# Nanobody mutations against a DUF3024 domain-containing protein

Target, a DUF3024 domain-containing protein from Gammaproteobacteria: MTVSKLEEMSDRIELAHQRVQKDFQDINPVVGLSRKMRDIGYDVDVIMIDCHSTKRRIILLLHDDSPNTVRYQFAFLDKDPGDQYEDISHQELSEQMLYDWMVSYFSKTNL

Starting nanobody (VHH): QVQLQESGGGLVQAGGSLRLSCAASGNITLGLLAGWYRQAPGKEREFVAAIDSFGTIVYADSVKGRFTISRDNAKNTVYLQMNSLKPEDTAVYYCASFLLDYWGQGTQVTVSS

Computed backbone of the complex, before any changes:
Amino acid sequence: MTVSKLEEMSDRIELAHQRVQKDFQDINPVVGLSRKMRDIGYDVDVIMIDCHSTKRRIILLLHDDSPNTVRYQFAFLDKDPGDQYEDISHQELSEQMLYDWMVSYFSKTNL
Amino acid sequence: QVQLQESGGGLVQAGGSLRLSCAASGNITLGLLAGWYRQAPGKEREFVAAIDSFGTIVYADSVKGRFTISRDNAKNTVYLQMNSLKPEDTAVYYCASFLLDYWGQGTQVTVSS
């Protein structure tokens, strides 16, 4: 049985999220999967990791036609993210890297 | 707040055409995914069309072949060309930025028989 790319990434995010919450009381991100784009016919999964206290968002895009690549942006909850996205290998975007991204981007000391 | 402003609505005869525009203002640009929803009186809001920043387009089945969405990134504007309009296209049309969950104020399109 093959675990999907979305399921693998979701598992990594969940583990990283648990560690962030354990290590930092002031960083409490909310993770969401947007199903809306699939419902309207896009072949992409969108994961948003939201920090309400800093109004920051990490966006991950998993395109069906590029399954080994994740597109990402460090964005904001209350601003249009624009079109500047970066690529990273799905395999290279580890639980540890996600943890580091959340700590770095959602820390008030890095504002 | 994000400012999305629709224009181009109006009253038109069945079979006619309208072109809607939606502009993002301020220091913001259109994001990954911009598009249009519509809402007729007494109905739920219905997806119409979307275009992403890479040019990939999705239409609702009800408008395929009649409506064309396009995007001008330099002007931070998305357009909806509506041809062969039918009375069932009558609705308030809303521009949206999907990632920010913002909608504009809406523009009324009324198609008379």

The target site combined helical residues (Lys36, Met37, Ile40), strand residues (including Val46, Leu61, His63 and Arg71) and loops carrying Tyr42 and the stretch from Leu77 to Tyr85. Numbering is sequential along each chain, rather than by an antibody scheme.

All structures and outcomes here were computed, and experiments might show something different. Each round tested a nanobody mutation against the working design, the best so far.

## Round 1: Phe98Ile

With Phe98Ile in CDR3, the nanobody was a better predicted binder. The starting design had no reliable pose, whereas Ile98 rested against target Lys36 and hydrogen-bonded to it through its backbone. A compact aliphatic group may have suited the lysine's hydrocarbon stem, though there were no earlier contacts to compare. Ile98 was kept.

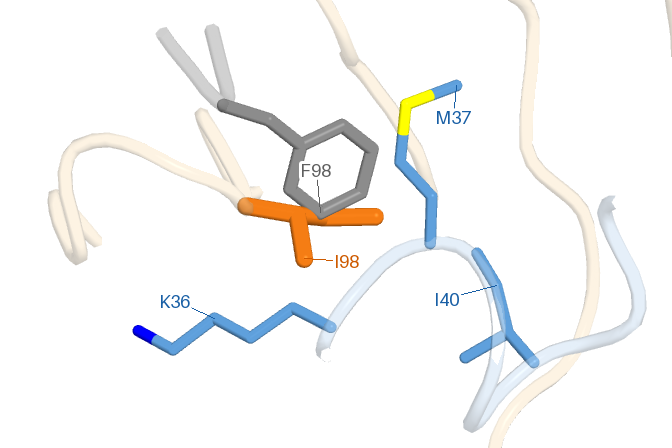
Phe98Ile near target Lys36, Met37 and Ile40, with the old side chain gray, the new one orange and target residues blue. Dashes in these pictures mark polar contacts in a single prediction; a bond that most other predictions lack is treated as absent in the text.

## Round 2: Ser53Thr

The calculation favored Ser53Thr in CDR2. Serine had only grazed target Gly82, Asp83 and Tyr85, while threonine packed against Tyr85. Its extra methyl probably reached the ring without sacrificing the hydroxyl. Thr53 joined the working design.

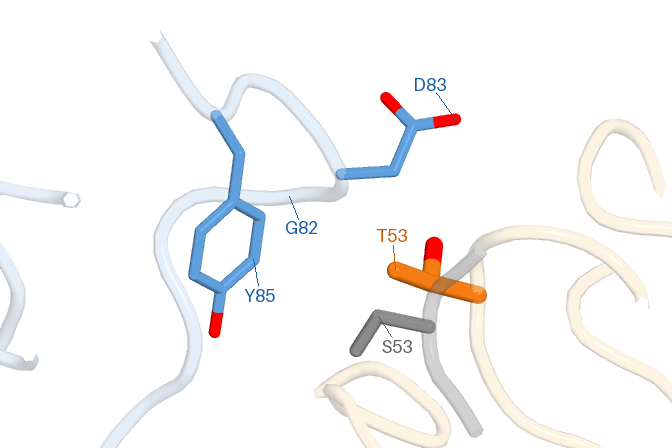
Ser53Thr with target Gly82, Asp83 and Tyr85.

## Round 3: Ile28Asn

Ile28Asn in CDR1 was expected to reduce affinity and was dropped. Isoleucine had brushed target Asp78 and Lys79; asparagine brushed only Asp78. Binder Thr29 and Leu32 gained contacts, but hydrogen bonds were lost from binder Asp52 to target Tyr42 and from binder Tyr102 to the target's Asp78 backbone. The cost therefore seemed indirect.

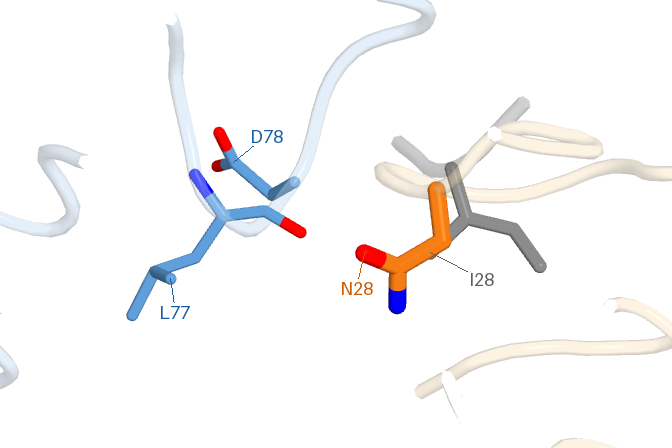
Ile28Asn near target Leu77 and Asp78, with the old binder overlaid on the new pose.

## Round 4: Leu32Ala

Leu32Ala, also in CDR1, gave a much poorer predicted binder, so leucine stayed. It had lain against target Met37, Leu61 and Tyr85, a hydrophobic patch that alanine was presumably too short to fill. Ala32 met target Pro81 instead, and binder Leu99 lost its packing with target Lys36 and Met37.

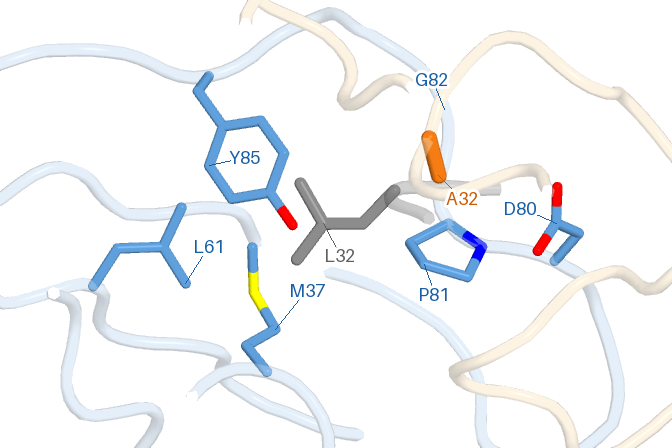
Leu32Ala with target Met37, Leu61, Pro81 and Tyr85.

## Round 5: Phe54Val

The calculation strongly disfavored Phe54Val in CDR2. The ring had spanned target Leu61, Arg71 and Tyr85, while valine reached only Asp83, and neighboring binder Thr53 came off Tyr85. A broad aromatic face likely suited this mix of aliphatic, cationic and aromatic partners. Phe54 was retained.

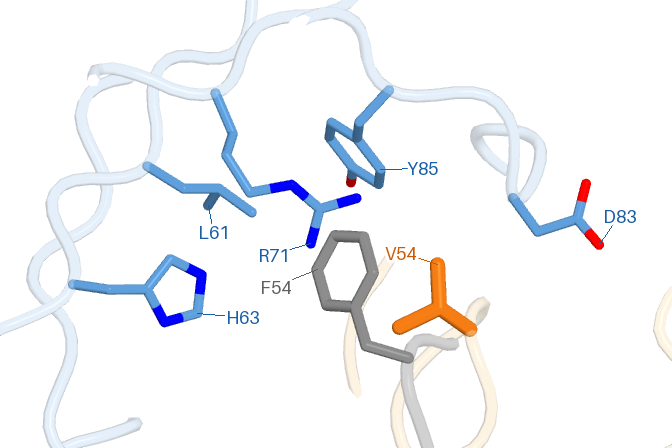
Phe54Val with target Leu61, Arg71, Asp83 and Tyr85.

## Round 6: Thr56Trp

Thr56Trp in CDR2 was expected to make a far weaker binder and was set aside. Like threonine, tryptophan leaned on target Tyr42, and it also reached His63. However, the backbones of binder residues 50, 52 and 56 no longer hydrogen-bonded to Tyr42. The bulky indole apparently disturbed that arrangement, and new contacts from binder Ile28, Thr29 and Asp52 did not compensate.

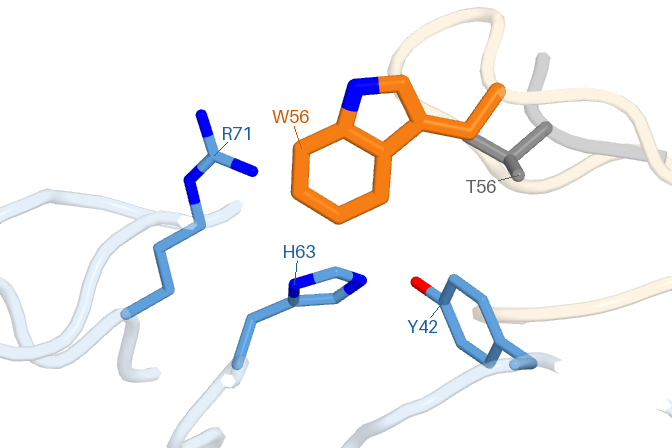
Thr56Trp with target Tyr42, His63 and Arg71.

## Round 7: Gly31Arg

Gly31Arg in CDR1 yielded a poorer predicted binder. Arginine replaced glycine's backbone hydrogen bond to target Asp80 with packing and a salt bridge. The charges were complementary, but binder Leu32 left target Leu61 and Tyr85, which probably cost more than the ion pair returned. Glycine remained.

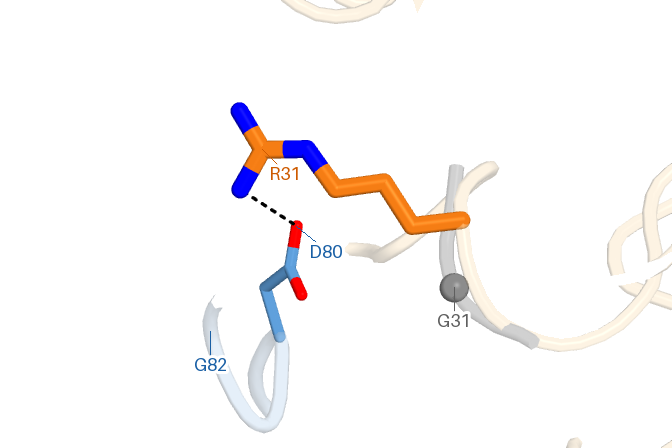
Gly31Arg beside target Asp80 and Gly82.

## Round 8: Leu32Gln

Leu32Gln was expected to reduce affinity sharply and was discarded. Glutamine kept leucine's packing with target Tyr85 and added a hydrogen bond to it, but gave up Met37 and Leu61. A new salt bridge from the binder's own Arg71 to target Asp80 did not rescue it. Together with alanine, this suggested that the position needed both reach and nonpolar character.

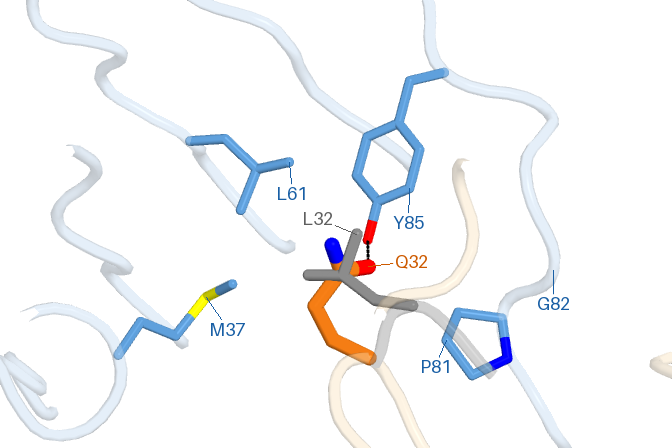
Leu32Gln with target Met37, Leu61 and Tyr85.

## Round 9: Thr53Val

Thr53Val was disfavored by the calculation. Valine still contacted target Tyr85 and added Asp83, yet binder Asp52 and Tyr102 lost their hydrogen bonds to the target. Valine resembles threonine in shape, so the hydroxyl may have mattered, perhaps by being better tolerated near an acidic residue. Thr53 stayed.

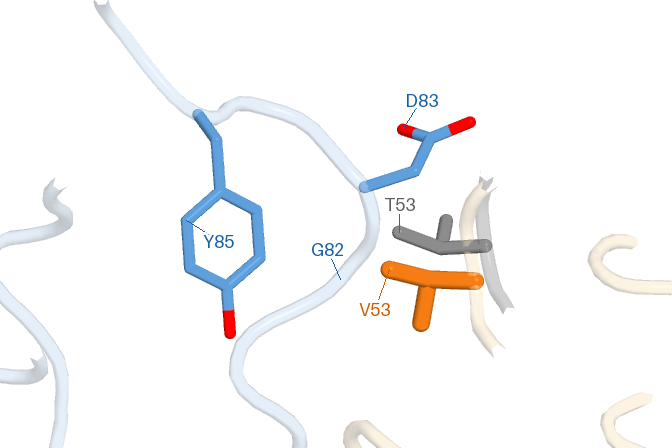
Thr53Val with target Gly82, Asp83 and Tyr85.

## Round 10: Leu99Met

Leu99Met in CDR3 was expected to enhance affinity. Leucine had packed against target Lys36, Met37 and Met48; methionine kept Lys36 and exchanged the others for Val46. Its flexible, unbranched chain may have fitted this surface more comfortably, although the contacts alone did not explain the gain. Met99 was carried forward.

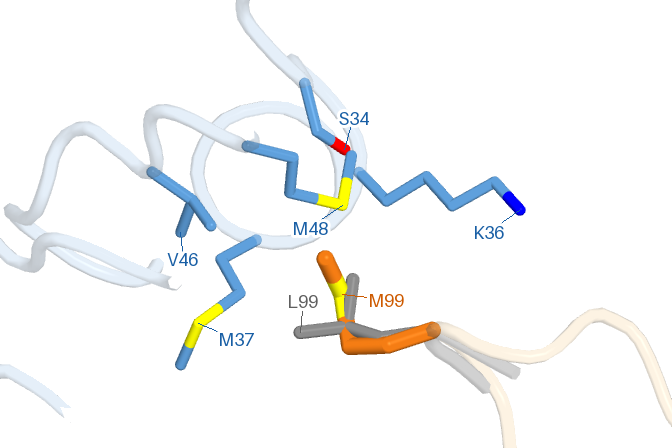
Leu99Met with target Lys36, Met37, Val46 and Met48.

## Round 11: Ile51Trp

Ile51Trp in CDR2 produced a far poorer predicted binder and was abandoned. Isoleucine had made only glancing contact with target Tyr42, but with tryptophan the complex could no longer be placed reliably. This position usually points into the nanobody fold, so an indole may have distorted CDR2.

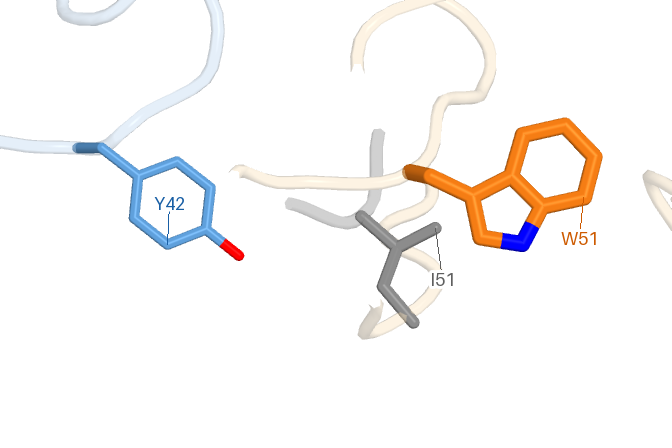
Ile51Trp near target Tyr42.

## Round 12: Phe54Arg

With Phe54Arg, the design was expected to be a much weaker binder. Arginine hydrogen-bonded to target His63 but lacked the ring's contacts with Leu61 and Tyr85, and it put positive charge against target Arg71. Binder Asp52 also came away from target Tyr42. Lost packing and repulsion plausibly both contributed, and phenylalanine was kept.

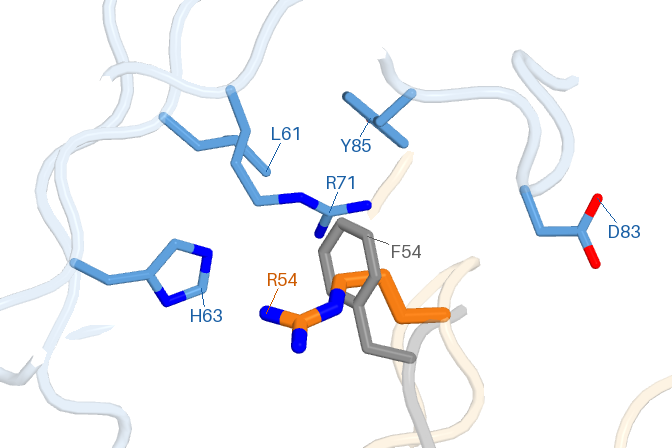
Phe54Arg with target Leu61, His63, Arg71 and Tyr85.

## Round 13: Gly31Ser

Gly31Ser was heavily disfavored by the calculation and was not adopted. In the working design, glycine now only skimmed target Asp80. Serine hydrogen-bonded to that residue, but binder Leu32 lost target Met37, Leu61 and Tyr85. Even a small side chain seemed enough to dislodge the neighboring leucine.

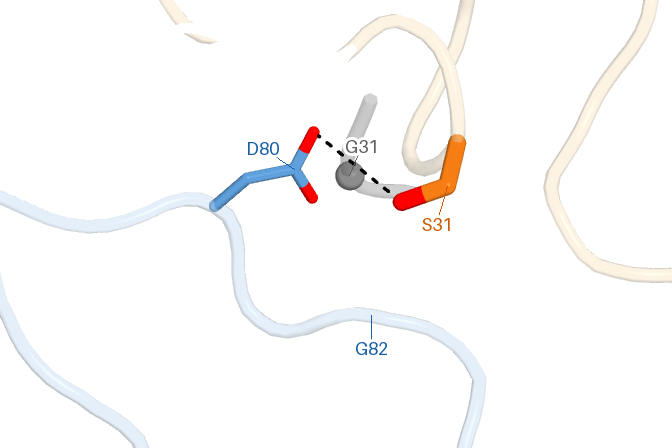
Gly31Ser beside target Asp80 and Gly82.

## Round 14: Gly31Phe

Gly31Phe made a much poorer predicted binder, leaving glycine in place. Where glycine had grazed target Asp80, the ring found nonpolar partners in target Met48, Ile59 and Pro81. These apparently did not repay the loss of binder Leu32's contact with target Met37 and binder Tyr102's bond to target Asp78.

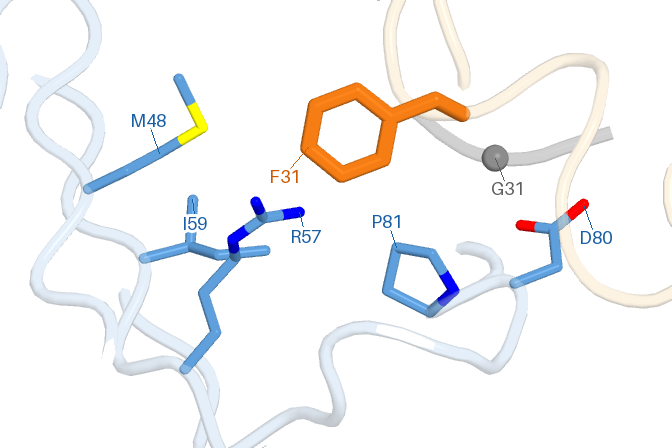
Gly31Phe with target Met48, Ile59, Asp80 and Pro81.

## Round 15: Asp52Asn

A large drop in affinity was expected from Asp52Asn in CDR2, so aspartate stayed. Both residues packed against target Tyr42, but only aspartate also bonded to it through its backbone. The carboxylate may have helped hold the loop's shape, though the contacts left the size of the penalty largely unexplained.

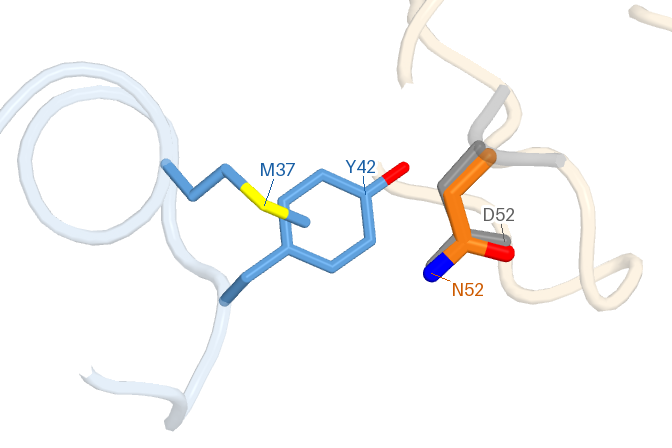
Asp52Asn with target Met37 and Tyr42.

## Round 16: Thr53Asp

The calculation disfavored Thr53Asp by a wide margin, and threonine was retained. Its packing against target Tyr85 dwindled to a light touch with aspartate, and binder Tyr102 again lost its hydrogen bond. A carboxylate was probably a poor match for the ring and for nearby target Asp83.

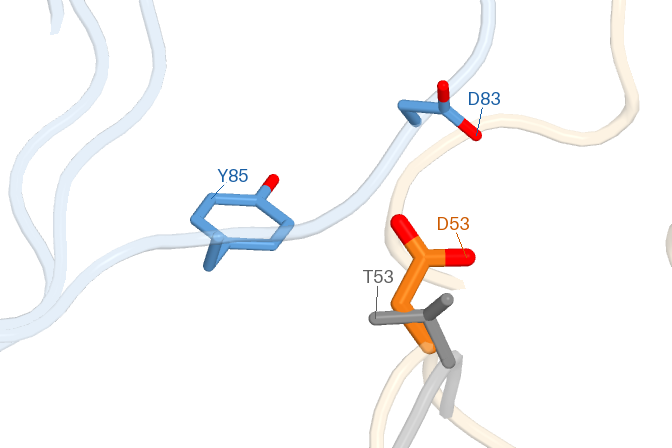
Thr53Asp with target Asp83 and Tyr85.

## Round 17: Gly31Leu

Gly31Leu was expected to give a far weaker binder and was left out. Leucine traded glycine's faint contact with target Asp80 for packing on Gly82, while binder Leu32 moved from target Met37, Leu61 and Tyr85 to Pro81. Every replacement at position 31 had disturbed Leu32, suggesting that the loop needed glycine's small size or backbone freedom.

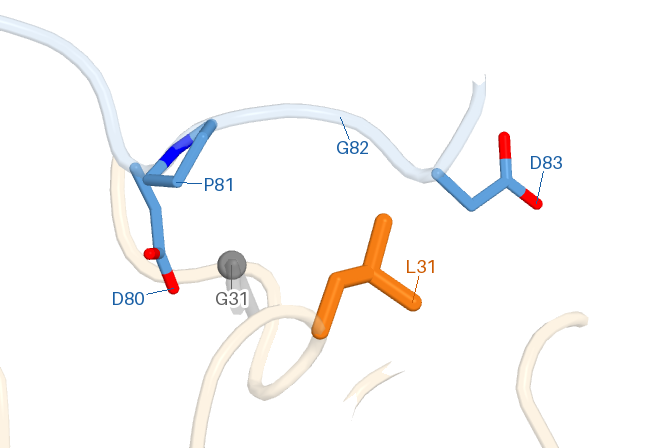
Gly31Leu with target Asp80, Pro81 and Gly82.

## The resulting design

The best design combined Phe98Ile, Ser53Thr and Leu99Met: QVQLQESGGGLVQAGGSLRLSCAASGNITLGLLAGWYRQAPGKEREFVAAIDTFGTIVYADSVKGRFTISRDNAKNTVYLQMNSLKPEDTAVYYCASIMLDYWGQGTQVTVSS

It was a far better predicted binder than the starting nanobody, with a confidently modelled interface.

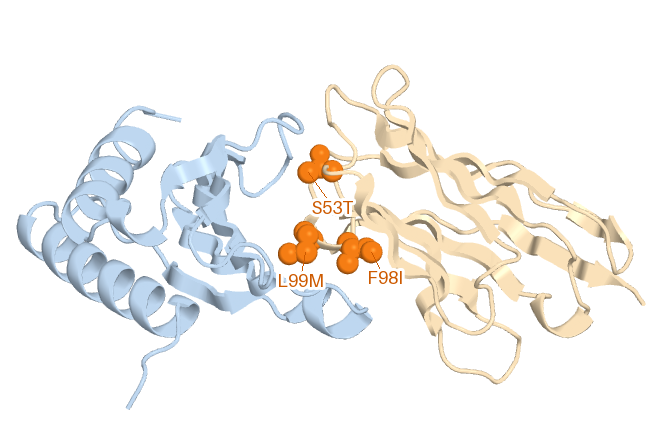
The final complex, with the target pale blue, the binder pale orange and the side chains that differ from the start as orange spheres.

## What this target wanted from a binder

The predictions favored nonpolar coverage of target Met37, Leu61 and Tyr85. Binder position 32 did best with leucine, preceded by glycine at 31. Position 54 preferred an aromatic ring across target Leu61, Arg71 and Tyr85, and position 53 preferred threonine, small and neutral with both a methyl and a hydroxyl.

Around target Tyr42, the calculation favored preserving the backbone hydrogen bonds from binder Ala50, Asp52 and Thr56, with isoleucine at 51. Beside target Lys36, it favored aliphatic Ile98 and flexible Met99. Binder Tyr102 was never mutated, but many disfavored designs lost its bond to the target's Asp78 backbone.

The predictions argued against side chains at binder position 31, short or polar residues at 32, valine or positive charge at 54, negative charge at 53, asparagine at 28 or 52, and tryptophan at 51 or 56. Extra hydrogen bonds and salt bridges did not improve predicted binding when they came at the expense of the hydrophobic packing.